Binder edits against hydrogenase maturation factor HypC

Target, bacterial hydrogenase maturation factor HypC: MCLAMPSKVVDVLNDDMAIIELGGVKKTISLGLVEDVTPGDYVIVHVGYALSKIDEDEALKTIALFEEMTKNESVAP

Starting minibinder: SSEAEAIIRFKYGMAGYLAKLTGDPSFLDLLVPKEHVALARRYYEENRDEIERFLRENGVKGMIEFLLN

Computed backbone of the complex, before any changes:
């Protein structure tokens, strides 16, 4: 059983760690299970680990839905 | 443990809620294996009140943070 969250890589701290962002929430995660991650890449995150890179077009639809949800909550009481 | 299983079921229910809220069932395809989509929807239905309470109390960002953990 695996719930995996799509996120954008906003910064790579070193070979082992990156900062990702989803819906305005940032989190430091491990890159120990993946290779060649750079800022601007999209990844699937599970339990603090990036499990794999995913294509931008595959990720953007889901990420955009999360962004819309956070924007609507912030501006619509 | 049973507590870990309960947490996982709650997270699946949250994914099911997100798919229902957005009106896009393909939303689940990225979050859970295809064979678990029906399970995610079932866990939402089973935990609807608790998930909606969590969202009311913590907001969408709080839910995202919980799911990322």
């Amino acid at each position: 059983m695996c719930l995996a969250m799509p996120s954008k890589v906003v910064d790579v701290l070193n070979d082992d760690m990156a900062i990702i962002e989803l819906g305005g929430v940032k989190k430091t995660i491990s890159l120990g299970l993946v290779e060649d991650v750079t800022p601007g890449d999209y990844v699937i995150v599970h339990v603090g680990y990036a499990l794999s890179k995913i294509d931008e077009d595959e990720a953007l639809k889901t990420i955009a839905l999360f962004e819309e949800m956070t924007k609507n909550e912030s501006v619509a009481p | 443990s049973s507590e870990a299983e309960a947490i996982i079921r709650f997270k699946y229910g949250m994914a099911g809620y997100l798919a229902k809220l957005t009106g896009d069932p393909s939303f689940l395809d990225l979050l859970v294996p295809k064979e678990h989509v029906a399970l995610a929807r079932r866990y939402y239905e089973e935990n609807r009140d608790e998930i909606e309470r969590f969202l009311r109390e913590n907001g969408v960002k709080g839910m995202i943070e919980f799911l990322l953990n």

All structures and binding effects described here are predicted by computation, and none is measured experimentally.

Round 1. The edit K11D is strongly disfavored by the calculation. K11, in the binder's first helix, rests against target L3, and with aspartate there the binder can no longer be placed reliably on the target. Lysine has a long hydrocarbon stem that can cover a leucine while holding its charge at a distance. Aspartate probably fails because it shortens that stem and brings a negative charge close to a nonpolar surface. The starting design is kept.

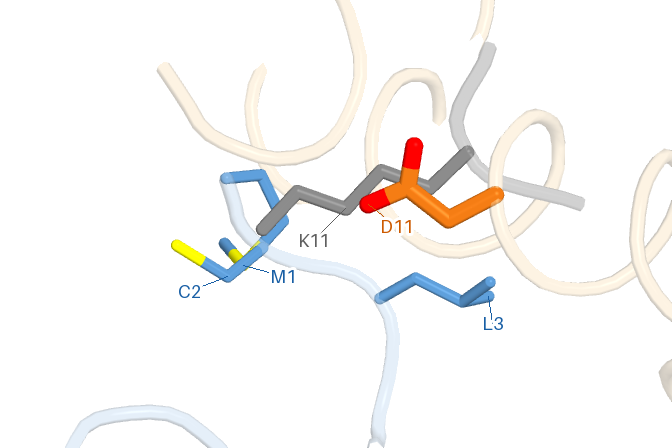
K11D beside target M1, C2 and L3, with the old side chain in gray, the new one in orange and target residues in blue. Here and below, any dashes link polar atoms that lie close in one sampled model; the discussion ignores those that don't recur across predictions.

Round 2. With T22S, in helix 1, predicted binding is improved. Threonine and serine both touch target L65, so the edit removes a methyl group while keeping the hydroxyl and the same partner. The smaller residue may sit more easily against the target helix, but the contacts show no clear cause. T22S is carried forward in the best design so far.

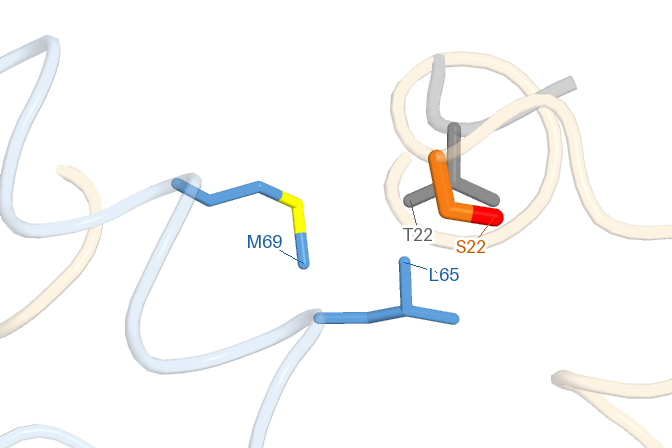
T22S with target L65 and M69.

Round 3. Y12M, H36I and K61Y together are predicted to destabilize the complex severely. Beforehand, binder Y12 lies against target M1, C2 and L3 and hydrogen bonds to the C2 backbone. Binder H36, in helix 3, also touches target M1, while binder K61, in helix 4, meets target V25 and T70. The variant has no dependable binding arrangement from which to read new contacts. Methionine lacks tyrosine's ring and hydroxyl, which could loosen the hold on the target's N-terminus, but any of the edits may contribute. All are dropped.

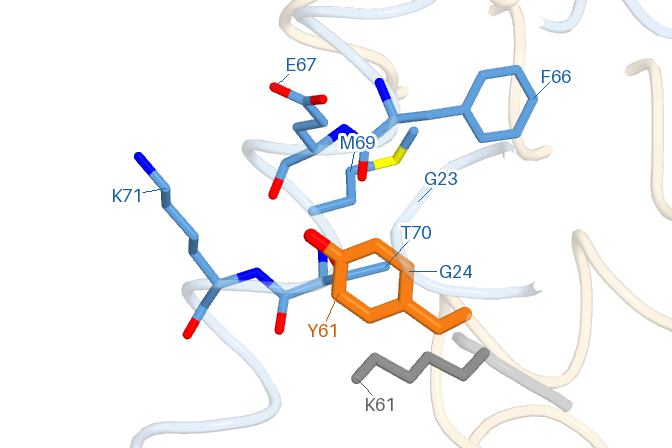
K61Y, with the variant overlaid on the earlier design's pose, near target G23, G24, F66, M69 and T70.

Round 4. K61T is tried alone, and the modelled interaction gets weaker. The binder's lysine lies along target V25 and T70, whereas threonine only grazes these residues and E73. Elsewhere, binder L31 gains contact with target L3, and binder L30 loses target E58. In this design the shorter side chain seems to reach the target less well, and the edit is not kept.

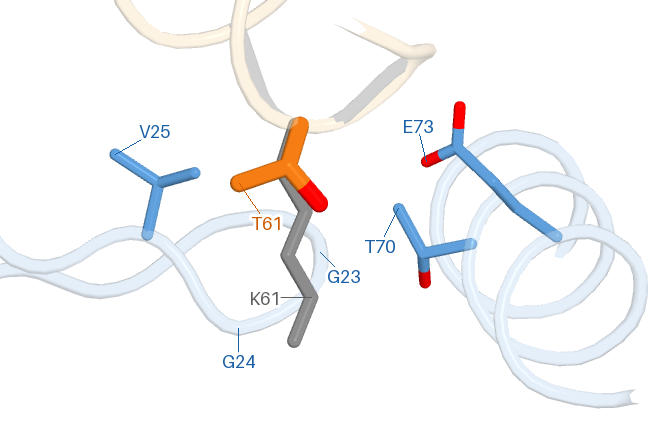
K61T with target G23, G24, V25, T70 and E73.

Round 5. L21E, in helix 1, is predicted to be harmful. Leucine makes a nonpolar contact with target M69, while glutamate finds no lasting partner. The hydrogen bond from binder Y12 to the target C2 backbone also disappears, as does the contact of binder Y43 with target M1. A carboxylate is probably a poor neighbor for methionine, and the other losses suggest a shift in how the binder sits. The edit is discarded.

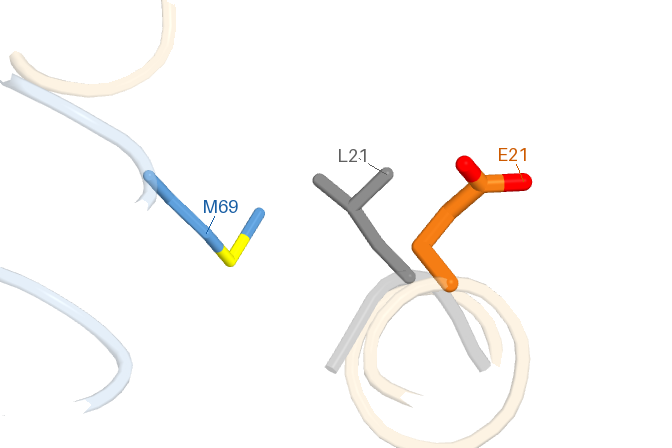
L21E next to target M69.

Round 6. The combination of Y43M, K61Y and L67I greatly reduces predicted binding. In the best design so far, binder Y43 in helix 3 touches target M1. In helix 4, binder K61 meets target V25 and T70, and binder L67 meets target M5. After the edits the calculation cannot settle on a bound arrangement. K61Y is shared with round 3, which makes a bulky ring there suspect, but it is not tested alone and cannot be assigned the blame. None of these edits is retained.

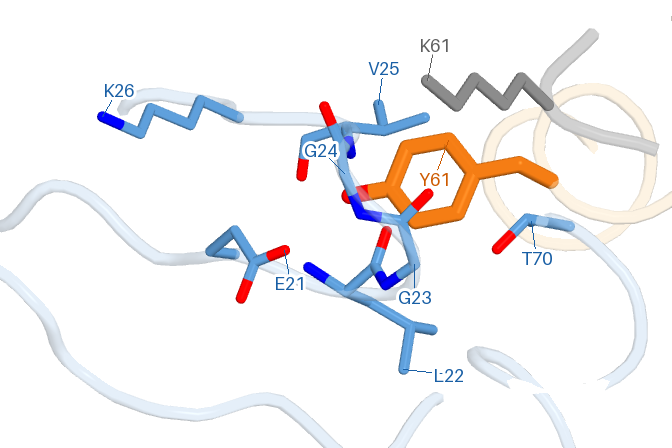
K61Y, with the variant superimposed on the earlier design's pose, beside target E21 through K26 and T70.

Round 7. L30R, in helix 2, is predicted to stabilize the complex. Leucine touches target E58, while arginine lies against target K61 and T62. This patch is polar, so a long side chain with a water-compatible tip plausibly suits it better, although no salt bridge is seen. The gain comes despite lost contacts between binder Y12 and target C2 and between binder L18 and target F66, and a lost hydrogen bond from binder S26 to target K61. L30R joins T22S in the best design so far.

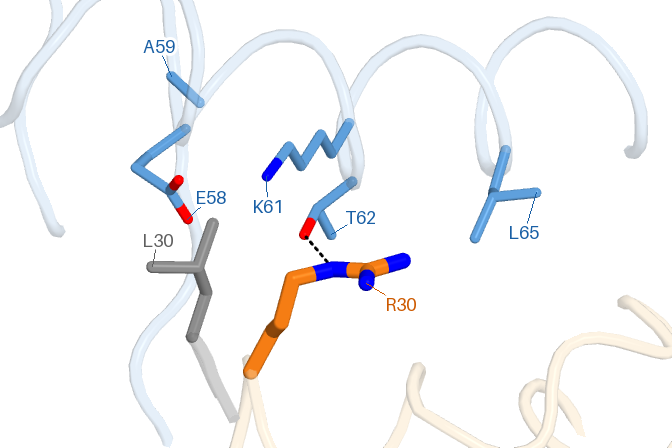
L30R with target E58, A59, K61, T62 and L65.

Round 8. K61T is now made in the design carrying R30, and predicted binding is essentially unchanged. Threonine keeps the contact with target V25 but gives up T70, while binder L68 also reaches V25. That added contact may offset the loss. Comparison with round 4 suggests that the cost of this edit depends on the rest of the binder. It is not adopted here.

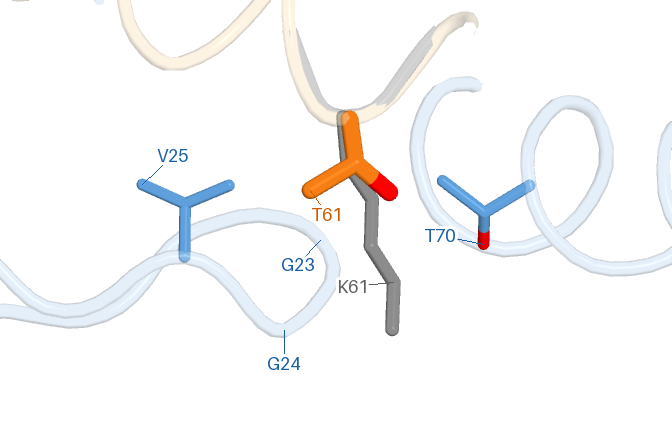
K61T beside target G23, G24, V25 and T70.

Round 9. D29E, in helix 2, is predicted to be harmless, with no real gain. Neither aspartate nor glutamate makes a persistent contact with the target. Lengthening such a side chain by a methylene while preserving its charge would be expected to matter little. The binder keeps D29.

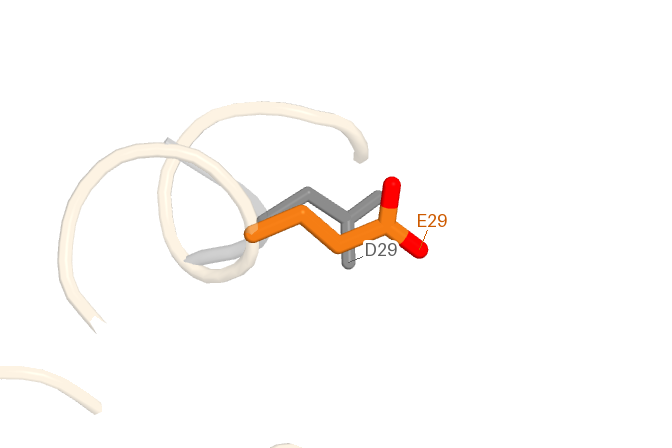
D29E, with no target residue near enough to be drawn.

Round 10. I64K, L67E and N69G are applied together, and the modelled interaction gets far weaker. Before the edits, binder I64 sits against target L22, V25 and F66, and binder L67 covers target L3 and M5. The binder's terminal N69 hydrogen bonds to target K27. No trustworthy complex emerges for the variant. Burying charges in this hydrophobic patch is a likely cause, and glycine also removes a polar side chain, but the effects cannot be separated. The set is rejected.

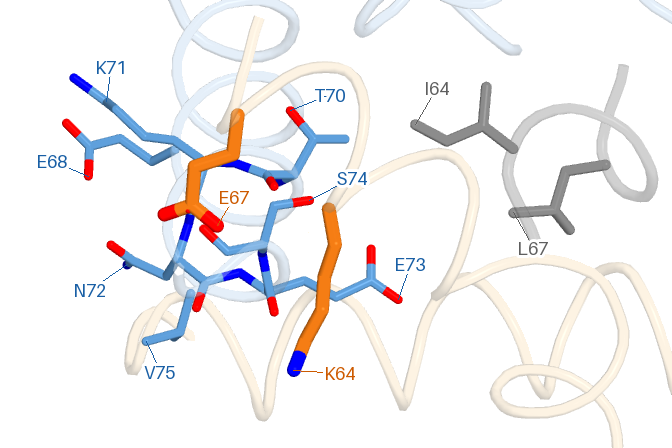
I64K and L67E, with the variant placed on the earlier design's pose, shown with target E68 and T70 through V75.

Round 11. The calculation disfavors F27W, an edit in helix 2. Phenylalanine contacts L65, F66 and M69 on the target helix, and tryptophan keeps L65 and F66 but loses M69. Binder L18 regains target F66, while binder D24 parts from target L65. The larger ring probably fits this surface less neatly and displaces its neighbors, so F27 stays.

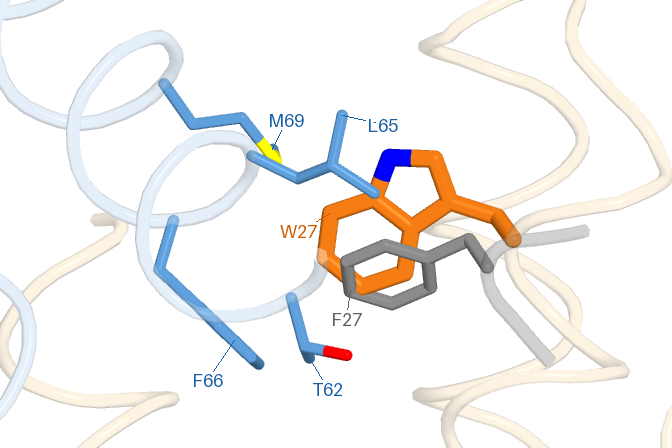
F27W against target T62, L65, F66 and M69.

Round 12. L68F, in helix 4, reduces predicted binding. Leucine nestles among target M5, I20, L22 and V45, and phenylalanine reaches these as well as V25 and K27. Binder S22 picks up target M69 and binder V32 picks up target L3, but the hydrogen bond from binder N69 to target K27 is lost. The ring may crowd a site that leucine already fills, so that wider contact does not mean a better fit. L68 is retained.

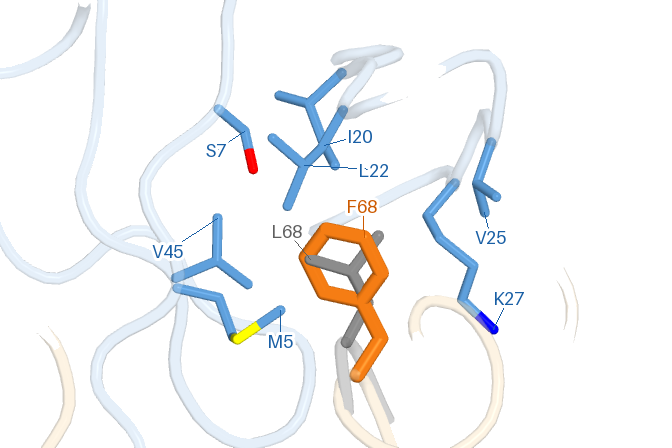
L68F among target M5, S7, I20, L22, V25, K27 and V45.

Round 13. Y12P, in helix 1, is predicted to be very harmful. Proline still touches target M1, but the hydrogen bond to the target C2 backbone is gone. Binder I8 also loses target M1, which now meets binder V32 and L39. Proline cannot donate a hydrogen bond and tends to distort helices, so it probably both removes an anchor and disturbs the helix that carries it. The tyrosine remains.

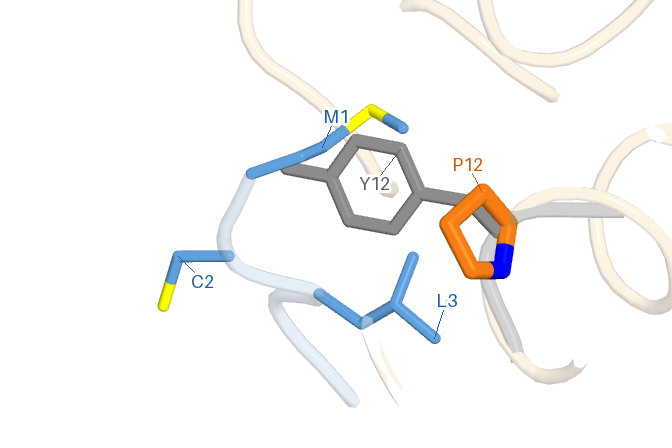
Y12P with target M1, C2 and L3.

Round 14. A19S, D29E and K61T leave predicted binding about the same. Binder positions 19, in helix 1, and 29 have no sustained contact with the target before or after. At binder position 61, threonine keeps target T70 and lets go of V25. The result agrees with rounds 8 and 9 and suggests that A19S also has little effect. The best design so far does not change.

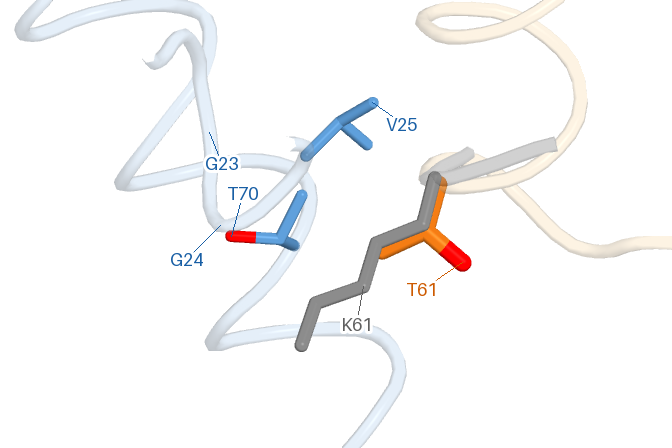
K61T near target G23, G24, V25 and T70.

Round 15. Together, A19S, L21K and K61T are predicted to destabilize the complex. Binder S19 stays out of the interface, and binder T61 holds target V25 but not T70. Lysine at binder position 21 only brushes target M69, against which leucine rested. Binder F27 also loses M69 while gaining target T62, and binder L18 gains target F66. Since A19S and K61T were tolerated in round 14, poorer coverage of M69 after L21K is a plausible explanation. These edits are set aside.

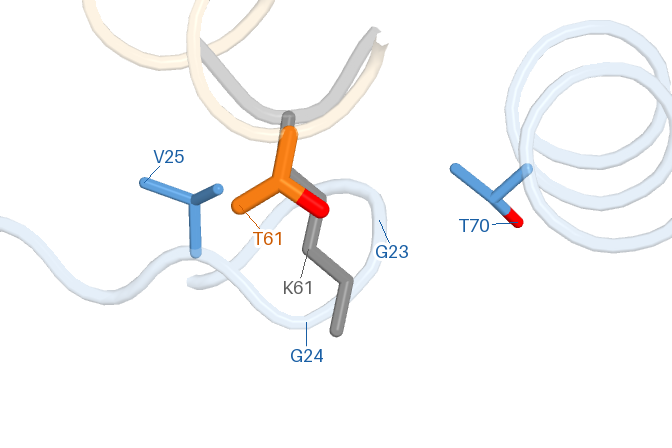
K61T shown with target G23, G24, V25 and T70.

Round 16. Together, L21K, L55P and K61T are favored by the calculation. This time binder K21 keeps a full contact with target M69, presumably through its hydrocarbon stem. Binder T61 retains target V25 and T70 and adds hydrogen bonding to target E73, including through the backbone. Binder L18 gains target F66, and binder S22 gains target M69. Position 55, in the binder's helix 3, does not engage the target as either leucine or proline. Proline might alter the approach into helix 4 and so reposition T61, but no variant isolates it, and the gain belongs to the combination. All three edits enter the best design so far.

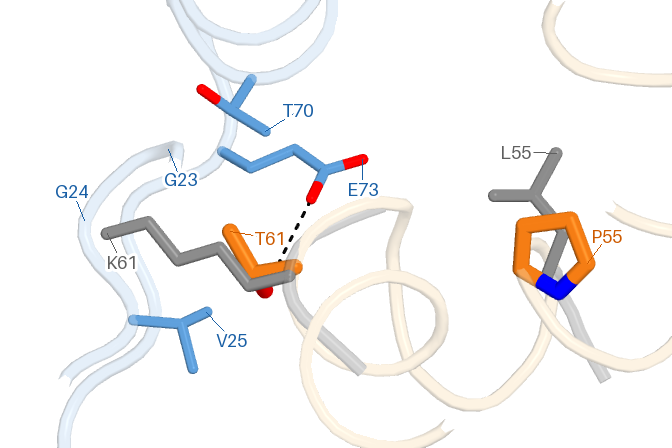
K61T and L55P with target G23, G24, V25, T70 and E73.

Round 17. With K11L, the modelled interaction gets much weaker. Leucine makes only glancing contact with target L3, where lysine lay against it, and binder Y12 loses its hydrogen bond to the target C2 backbone. Taken with round 1, this suggests that nonpolar character alone is insufficient, and that lysine's reach, flexibility or positive charge matters. K11 is kept.

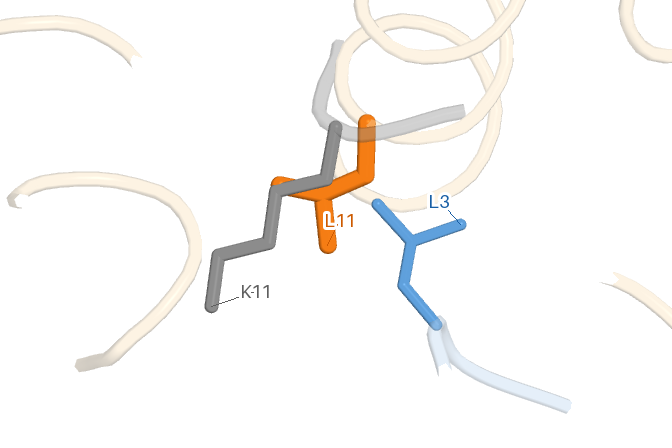
K11L beside target L3.

The best design overall comes from round 16 and carries L21K, T22S, L30R, L55P and K61T. Its predicted binding is greatly improved over the start, and its interface is modelled with confidence.

Final sequence: SSEAEAIIRFKYGMAGYLAKKSGDPSFLDRLVPKEHVALARRYYEENRDEIERFPRENGVTGMIEFLLN

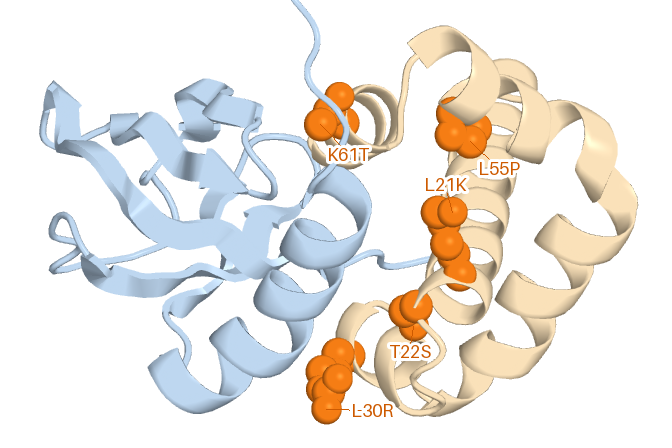
The whole final complex, with the target in pale blue, the binder in pale orange and side chains that differ from the start as orange spheres.

The predictions favor a binder that holds the target's N-terminal residues, M1 to M5, through both nonpolar contact and backbone hydrogen bonds. Binder K11 lies against target L3, binder Y12 covers target M1 and bonds to the C2 backbone, and binder L31 pairs its backbone with that of target A4. Lysine at 11 and tyrosine at 12 are strongly preferred to the replacements tried. The hydrophobic surface formed by target L3, M5, I20, L22, V25 and V45 appears best served by aliphatic side chains at binder positions 64, 67 and 68.

Along the target helix, the calculations favor covering L65, F66 and M69 with binder L18 and F27, a small serine at 22, and leucine or, in the right setting, lysine at 21. Arginine at binder position 30 suits the polar edge near target K61 and T62. Threonine at binder position 61 can hydrogen bond to target E73, but is part of a predicted gain only alongside K21 and P55. The predictions argue against enlarging binder positions 27 and 68, placing acids at 11 or 21, and putting leucine at 11 or proline at 12. Tyrosine at 61 and charges at 64 and 67 also look best avoided, though that evidence comes only from combined edits.